Antibody Fv edits against Pichia replication factor A protein 3

The target was replication factor A protein 3 from Pichia, a subunit of the complex that binds single-stranded DNA. The sequence used may cover only one domain.

Target sequence: MESIRVDATLLQQFIGHTVRIIAQVKQVTGNSFVAESNGTVQFTSEADTNELIQGHWYEIVGIVQKDLSIVALQWFDFGENFNASAATKLVEVVHRLPELYYSKD

Starting Fv: VH: EVQLLESGGGLVQPGGSLRLSCAASGFTISDFNMAWVRQAPGKGLEWVSLLAVLGGLTYYADSVKGRFTISRDNSKNTLFLQMNRLRVEDTAVYFCVRNMQPGSNEPELWGRGTLVTVSS VL: DIQMTQSPSTLSASVGDRVTMTCRASQTVYFMLAWYQQKPGKAPKLLIYQASKLESGIPSRFSGSGSGTEFTLTISSLQPDDVATYYCQQRFHDDTFGLGTKVEIK

Predicted structure:
């Protein structure tokens, strides 16, 4: 599965696509959660979200919906001590050099 | 107290226009994804349009794309559907819908519908 | 472009019967599937969202299951109040509905 790293500011460009997003979980409610990735993103998951830890950073792989929420397919726990500035800069680098990192379509 | 009330339906000739209104009470319309769903007499449900909260994005069924426009007026707490170049197959009851939001406990809400009849 | 196929189109059963109807999507909609009940002259009422979650105020005899392309609505013990047409709707892309299953009492 090919996916590209984004943050909340880029979601509109990737509606219908599988993306990777690094985000800090802020609130978990049932099978939904809210996380921060240079903007607030709402997620829904088929899987139980009980393992998600509020305040932890995750890489979330999911499909962007037309309301800009994400159907989360999987996630990876990066813990509490993640550098938000580095995550933002990584997204910037990927989108400055699109020919090296992704094909849009 | 929480409700949606549609209005603006009626009889119109093919090629004509109508604007449907959906007045919301008991909640703030700009906090929710809002949709229009229609049902032709004796037929099933057909999704028509969505106005998403984030980005103010609008989406349309292929059957109405280019002819219908969804919008809202936050000062009046009202959703609209502008319907242009109406066809006989657009005849239906049109429902206004407040979609459930991710992470919200607010239930999905439907209006009672307004009838649009397109006939010569 | 996602087509939703409901079966059967009409279902007749006796009060107390376990009733099962299906909804099939032309491509995966993951868990983004809703079930509605509609009685004549009324707006549809949401029963089940996200394939299996029961909406507030809906009797527990209603349950939903499935994922991907195949979904089932079950009424564990049919009641007279359950006579209605039932629609599925995918909420993944374009939010399309099935054509409905009409449930009747024999």
């Amino acid at each position: 599965m090919e996916s590209i790293r984004v943050d909340a500011t880029l979601l509109q460009q990737f509606i219908g696509h599988t993306v990777r997003i690094i985000a800090q979980v802020k609130q978990v409610t049932g099978n939904s959660f809210v996380a921060e990735s240079n903007g607030t993103v709402q997620f829904t998951s088929e899987a139980d979200t009980n393992e998600l830890i509020q305040g932890h950073w995750y890489e979330i792989v999911g499909i962007v919906q037309k309301d800009l929420s994400i159907v989360a397919l999987q996630w990876f726990d990066f813990g509490e001590n993640f550098n938000a500035s580095a995550a933002t800069k990584l997204v910037e680098v990927v989108h400055r050099l699109p020919e090296l990192y992704y094909s849009k379509d | 107290e929480v409700q949606l009330l549609e209005s603006g339906g009626g009889l119109v000739q093919p090629g004509g226009s109508l604007r449907l209104s959906c007045a919301a009470s008991g909640f703030t319309i700009s906090d929710f994804n809002m949709a229009w769903v229609r049902q032709a007499p004796g037929k099933g449900l057909e999704w028509v349009s969505l106005l998403a909260v984030l980005g103010g994005l609008t989406y349309y069924a292929d059957s109405v794309k280019g002819r219908f426009t969804i919008s809202r007026d936050n000062s009046k707490n009202t959703l609209f559907l502008q319907m242009n170049r109406l066809r006989v197959e657009d005849t239906a009851v049109y429902f206004c819908v407040r979609n459930m939001q991710p992470g919200s406990n607010e239930p999905e809400l439907w209006g009672r519908g307004t009838l649009v009849t397109v006939s010569s | 472009d996602i087509q939703m196929t409901q079966s059967p189109s009409t279902l007749s059963a006796s009060v107390g019967d376990r009733v099962t109807m299906t909804c099939r999507a032309s491509q995966t909609v993951y868990f983004m599937l809703a079930w509605y009940q509609q009685k004549p002259g009324k707006a549809p009422k949401l029963l089940i969202y996200q394939a299996s979650k029961l909406e507030s105020g809906i009797p527990s005899r209603f349950s939903g299951s499935g994922s991907g392309t195949e979904f089932t609505l079950t009424i564990s013990s049919l009641q007279p109040d359950d006579v209605a047409t039932y629609y599925c709707q995918q909420r993944f892309h374009d939010d399309t509905f099935g054509l409905g299953t009409k449930v009747e009492i024999k």

The site consisted mostly of strands and loops. It included the hydrophobic target residues Ile63, Leu68, Val71 and Leu73, a charged loop at Lys66 and Asp67, and polar residues such as Asn31, Gln42 and Glu46. Binder residues are marked HC (heavy chain) or LC (light chain) and numbered sequentially along each chain, not by an antibody scheme. All structures and binding effects were computed, not measured. Each mutant was compared with the template, the best design up to that point.

The first mutant carried HC Y59V in CDR-H2, where the tyrosine lay against target Lys66 and hydrogen-bonded to its backbone. The edit was predicted to weaken binding greatly, and no reliable complex was modelled. Valine lacks both the reach and the hydroxyl that this contact probably required.

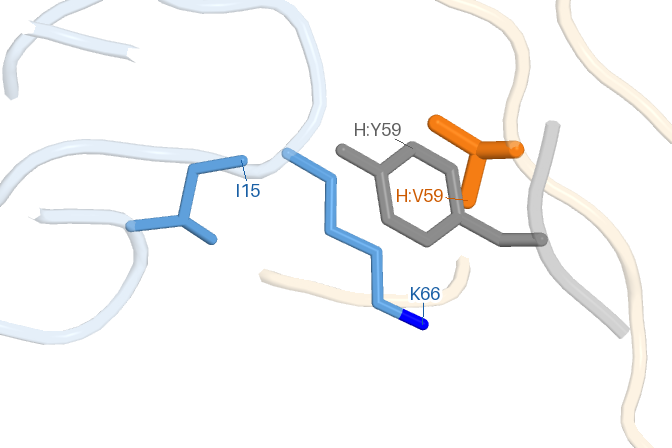
HC Y59V beside target Ile15 and Lys66, with the old side chain in gray, the new one in orange and target residues in blue. Dashes in these pictures mark polar contacts in a single prediction; the text goes by what most predictions agree on, which may be fewer bonds.

HC L50Q changed a CDR-H2 leucine that only grazed target Lys66. This mutant came out far behind in the prediction and had no dependable binding mode. So light a contact did not explain the loss, although the leucine may have supported neighboring binder residues.

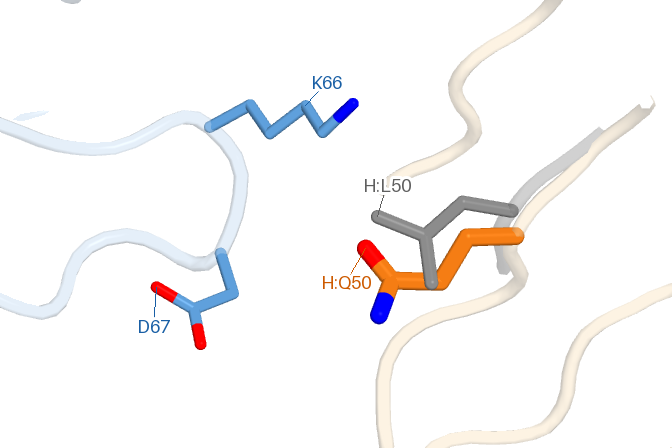
HC L50Q laid onto the template's pose, near target Lys66 and Asp67.

In CDR-H1, HC N33H replaced an asparagine that hydrogen-bonded to target Asp67. It was computed to be highly unfavorable, leaving the Fv's placement uncertain. Histidine can also donate a hydrogen bond, but its larger ring may not have matched the geometry of the amide.

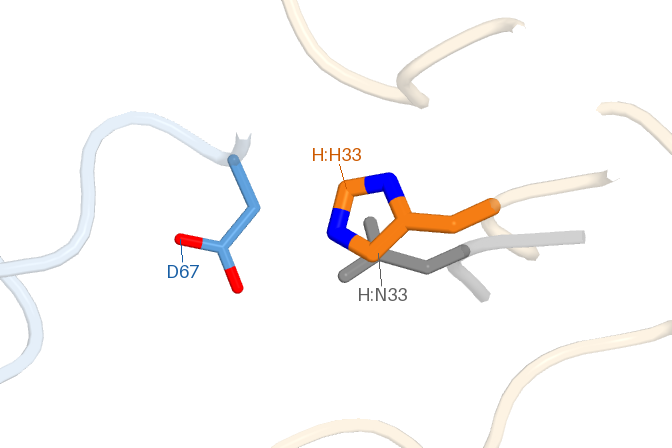
HC N33H next to target Asp67.

HC L54F altered the CDR-H2 leucine resting on target Leu68. The mutant was far inferior by the score and gave no trustworthy pose. The phenyl ring was possibly too bulky for the space beside this target loop.

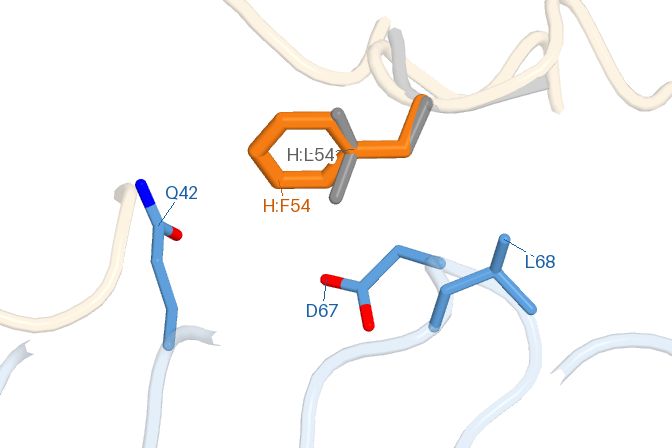
HC L54F with target Gln42, Asp67 and Leu68.

HC L54T edited the same leucine, still in contact with target Leu68. It was predicted to strengthen binding and became the template. Threonine kept that contact and added a hydrogen bond to the backbone of target Asp67, suggesting that a compact polar side chain suited the exposed loop backbone. Elsewhere, HC Pro102 met target Gln42, LC Gln50 and LC Lys53 formed hydrogen bonds to target Asn31, and LC Phe92 lost contact with target Val71.

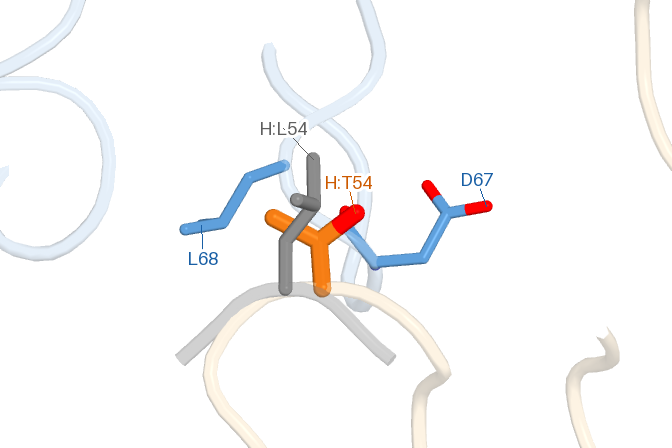
HC L54T beside target Asp67 and Leu68.

LC K53N, in CDR-L2, exchanged the lysine now bonded to target Asn31. Binding was predicted to diminish. The asparagine made only marginal contact with Asn31, perhaps because it was too short to span the gap.

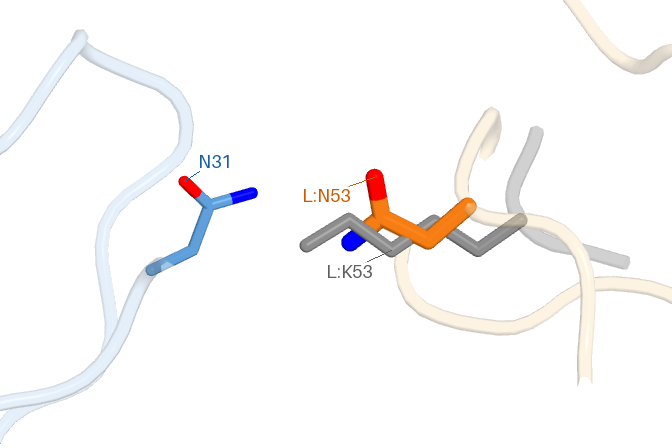
LC K53N near target Asn31.

LC F31Y added a hydroxyl to the CDR-L1 phenylalanine that lay across target Thr44, Ser45, Glu46 and Val71. The mutant fell far behind in the prediction, with no credible docked structure. The ring may have fitted too closely to leave room, or a bonding partner, for the hydroxyl.

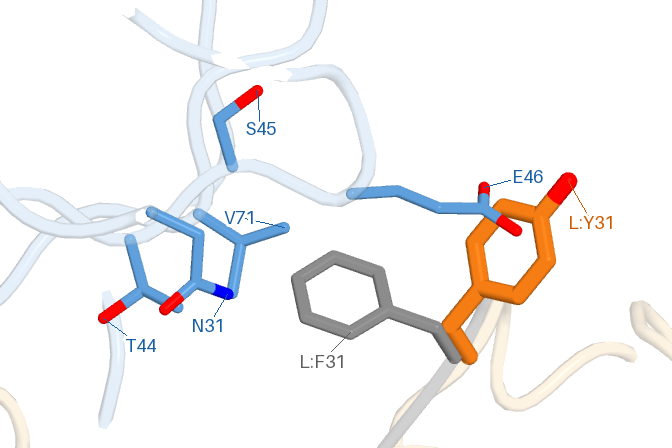
LC F31Y laid onto the template's pose, among target Asn31, Thr44, Ser45, Glu46 and Val71.

The adjacent tyrosine, which covered target Ile63 and Leu73, was the subject of LC Y30W. This edit was computed to be strongly unfavorable, and the complex could not be modelled with confidence. Although the patch is hydrophobic, the fused rings of tryptophan were probably too wide for it.

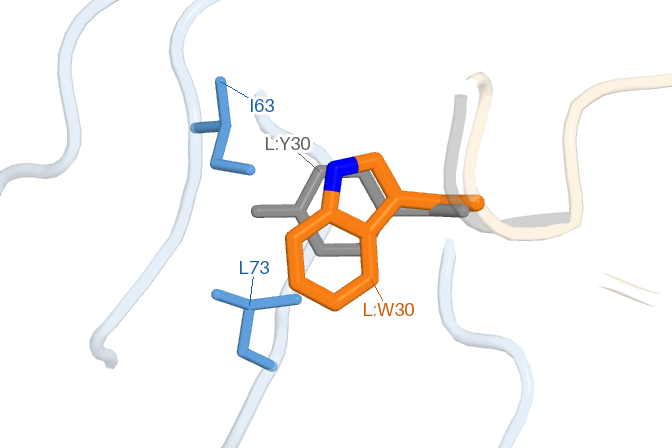
LC Y30W at target Ile63 and Leu73.

HC T54S removed a methyl group from the threonine that engaged target Leu68 and the Asp67 backbone. Predicted binding was about the same, and threonine was retained. Serine preserved both interactions, so the methyl appeared dispensable. The hydrogen bond from LC Lys53 to target Asn31 disappeared at no evident cost, which cast doubt on that bond as the whole explanation for LC K53N.

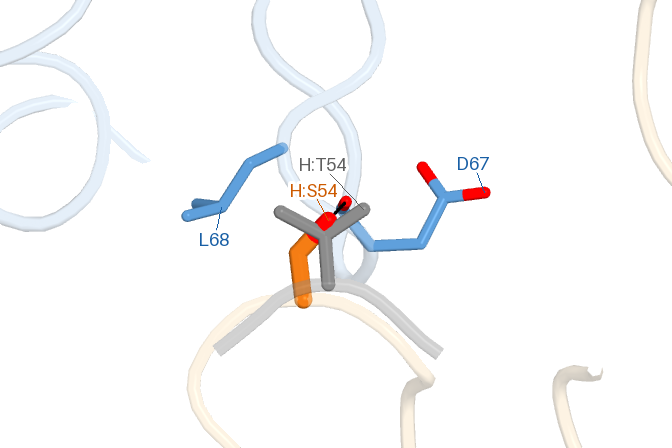
HC T54S with target Asp67 and Leu68.

In CDR-L3, LC F92L replaced a phenylalanine touching target Ile63 and Gln65. The mutant came out ahead in the prediction and was carried forward. Leucine contacted target Ile63 and Val71, its backbone hydrogen-bonded to target Gln65, and the backbone of LC His93 gained a bond to target Lys66. The smaller, branched side chain probably nested better against the aliphatic patch and let the loop settle onto the target.

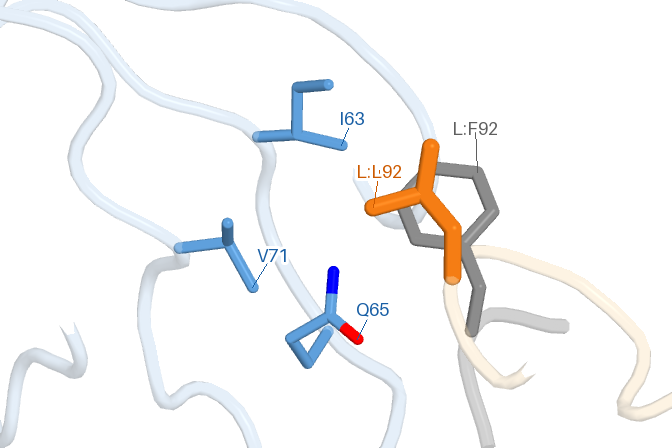
LC F92L among target Ile63, Gln65 and Val71.

HC P102H changed the CDR-H3 proline that sat against target Gln42. A large weakening of binding was predicted, and no reliable pose emerged. Losing proline's backbone constraint may have reshaped the loop, or the imidazole may have crowded the target.

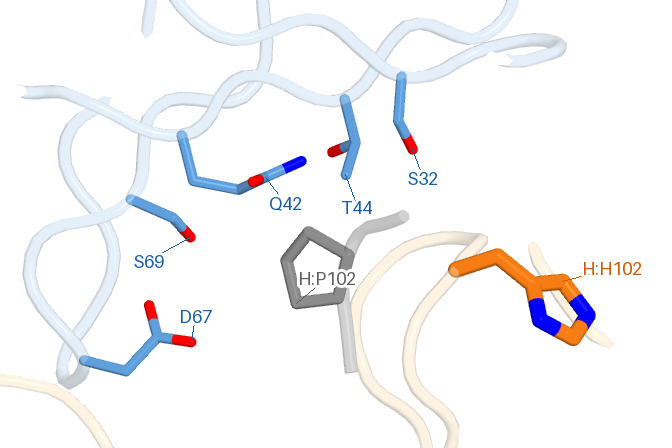
HC P102H with target Ser32, Gln42, Thr44, Asp67 and Ser69.

HC T54N put an amide in place of the threonine at target Leu68 and the Asp67 backbone. It was computed to be roughly neutral, so the template stood. Asparagine kept the hydrogen bond and lay against both residues, while LC His93 lost its bond to target Lys66. The similar results for threonine, serine and asparagine suggested that this position favored a small hydrogen-bonding group over leucine or phenylalanine.

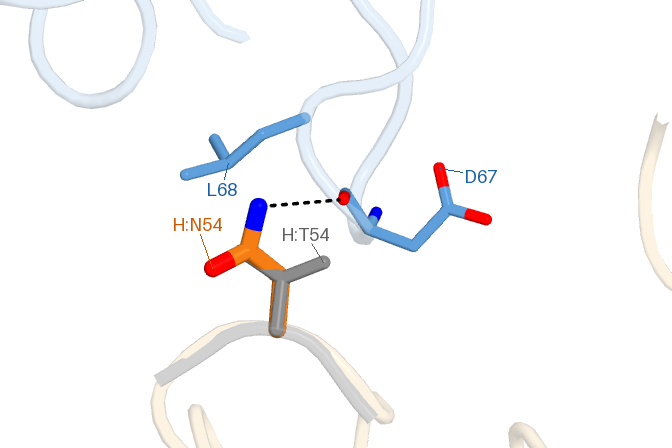
HC T54N beside target Asp67 and Leu68.

LC F31G removed the side chain spanning target Thr44, Ser45, Glu46 and Val71. The score placed this mutant far below the template, and its binding mode was unresolved. Glycine presumably left that surface uncovered and may also have loosened CDR-L1.

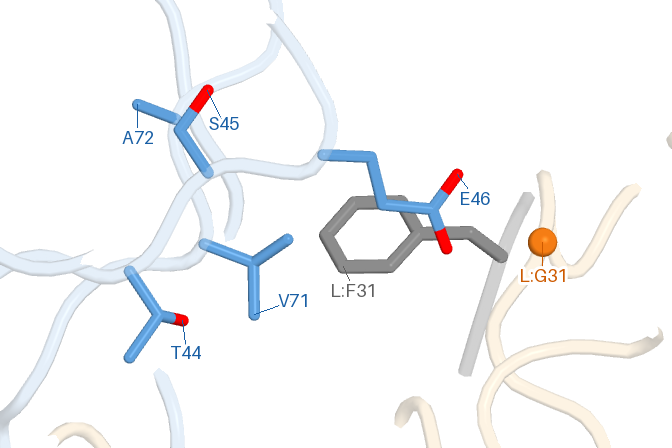
LC F31G facing target Thr44, Ser45, Glu46, Val71 and Ala72.

LC H93V edited a CDR-L3 histidine that touched target Gly16 and bonded through its backbone to target Lys66. It was predicted to boost binding and was adopted as the template. Valine rested on both Gly16 and Lys66, and the backbone hydrogen bond to target Gln65 shifted from LC Leu92 to LC Val93. A compact nonpolar group probably fitted better between the glycine and the aliphatic part of the lysine.

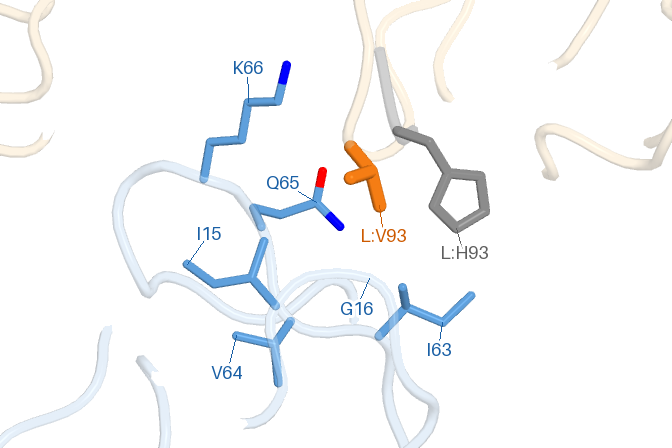
LC H93V with target Ile15, Gly16, Ile63, Val64, Gln65 and Lys66.

LC Y30H returned to the tyrosine over target Ile63 and Leu73. The mutant finished about level in the prediction and was not kept. Histidine still reached Leu73 but no longer Ile63. Together with the tryptophan result, this suggested that a smaller ring was tolerated here more readily than a larger one.

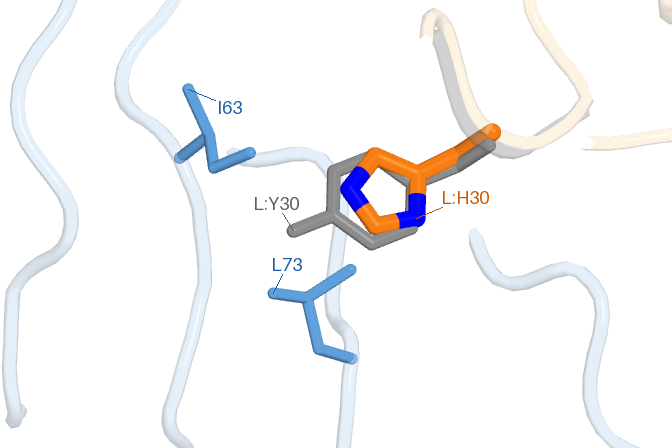
LC Y30H near target Ile63 and Leu73.

LC F31K placed a positive charge where the phenylalanine met target Thr44, Ser45, Glu46 and Val71. It was inferior by the score, though less severely than tyrosine or glycine had been. Lysine kept contact only with Glu46, and HC Pro102 lost touch with target Gln42. Proximity to the acidic residue apparently did not make up for the broad, close fit of the phenyl ring.

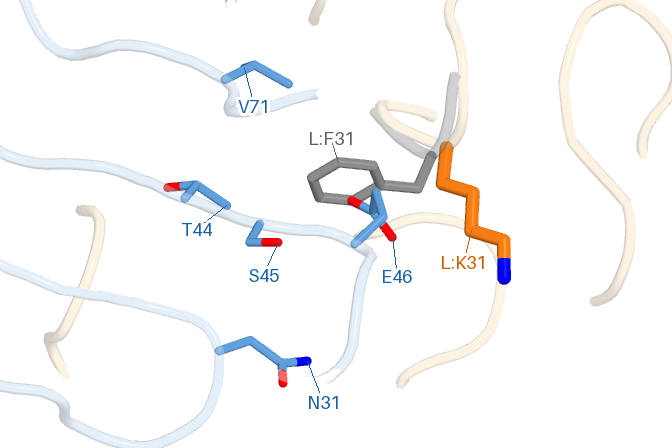
LC F31K among target Asn31, Thr44, Ser45, Glu46 and Val71.

The best design combined HC L54T, LC F92L and LC H93V. It came out far ahead of the starting Fv in the prediction, with a confidently modelled interface.

Final Fv: VH: EVQLLESGGGLVQPGGSLRLSCAASGFTISDFNMAWVRQAPGKGLEWVSLLAVTGGLTYYADSVKGRFTISRDNSKNTLFLQMNRLRVEDTAVYFCVRNMQPGSNEPELWGRGTLVTVSS VL: DIQMTQSPSTLSASVGDRVTMTCRASQTVYFMLAWYQQKPGKAPKLLIYQASKLESGIPSRFSGSGSGTEFTLTISSLQPDDVATYYCQQRLVDDTFGLGTKVEIK

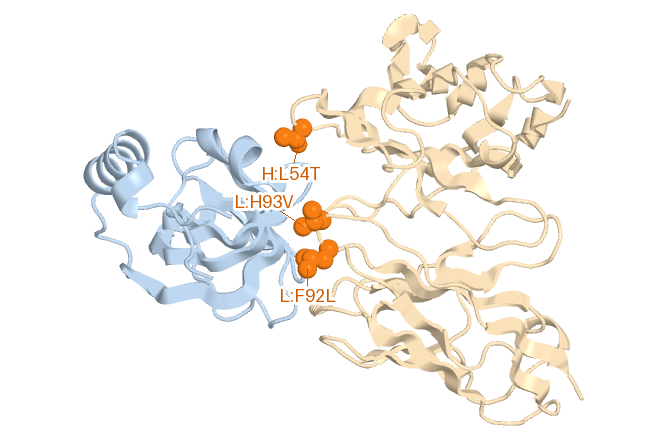
The final complex, with the target in pale blue, the binder in pale orange and side chains that differ from the start as orange spheres.

Overall, the predictions favored a binder that surrounded the target's Lys66 to Leu68 loop with closely matched side chains. These were asparagine at HC 33 for Asp67, a small hydrogen-bonding residue at HC 54 for the Asp67 backbone, and tyrosine at HC 59 and leucine at HC 50 for Lys66. In the final model, LC Asp94 also formed a salt bridge with target Lys66, although that position was never varied.

On the neighboring strands, the predictions favored phenylalanine at LC 31, a single ring at LC 30, and compact aliphatic residues at LC 92 and LC 93, which together covered target Ile63, Val71, Leu73 and Gly16. Proline at HC 102 and lysine at LC 53 were each preferred to the one alternative tried. The changes to avoid were bulkier rings at HC 33, HC 54, HC 102 and LC 30, shorter side chains at HC 59 and LC 53, glutamine at HC 50, and adding a hydroxyl to, removing or replacing with lysine the phenyl ring at LC 31.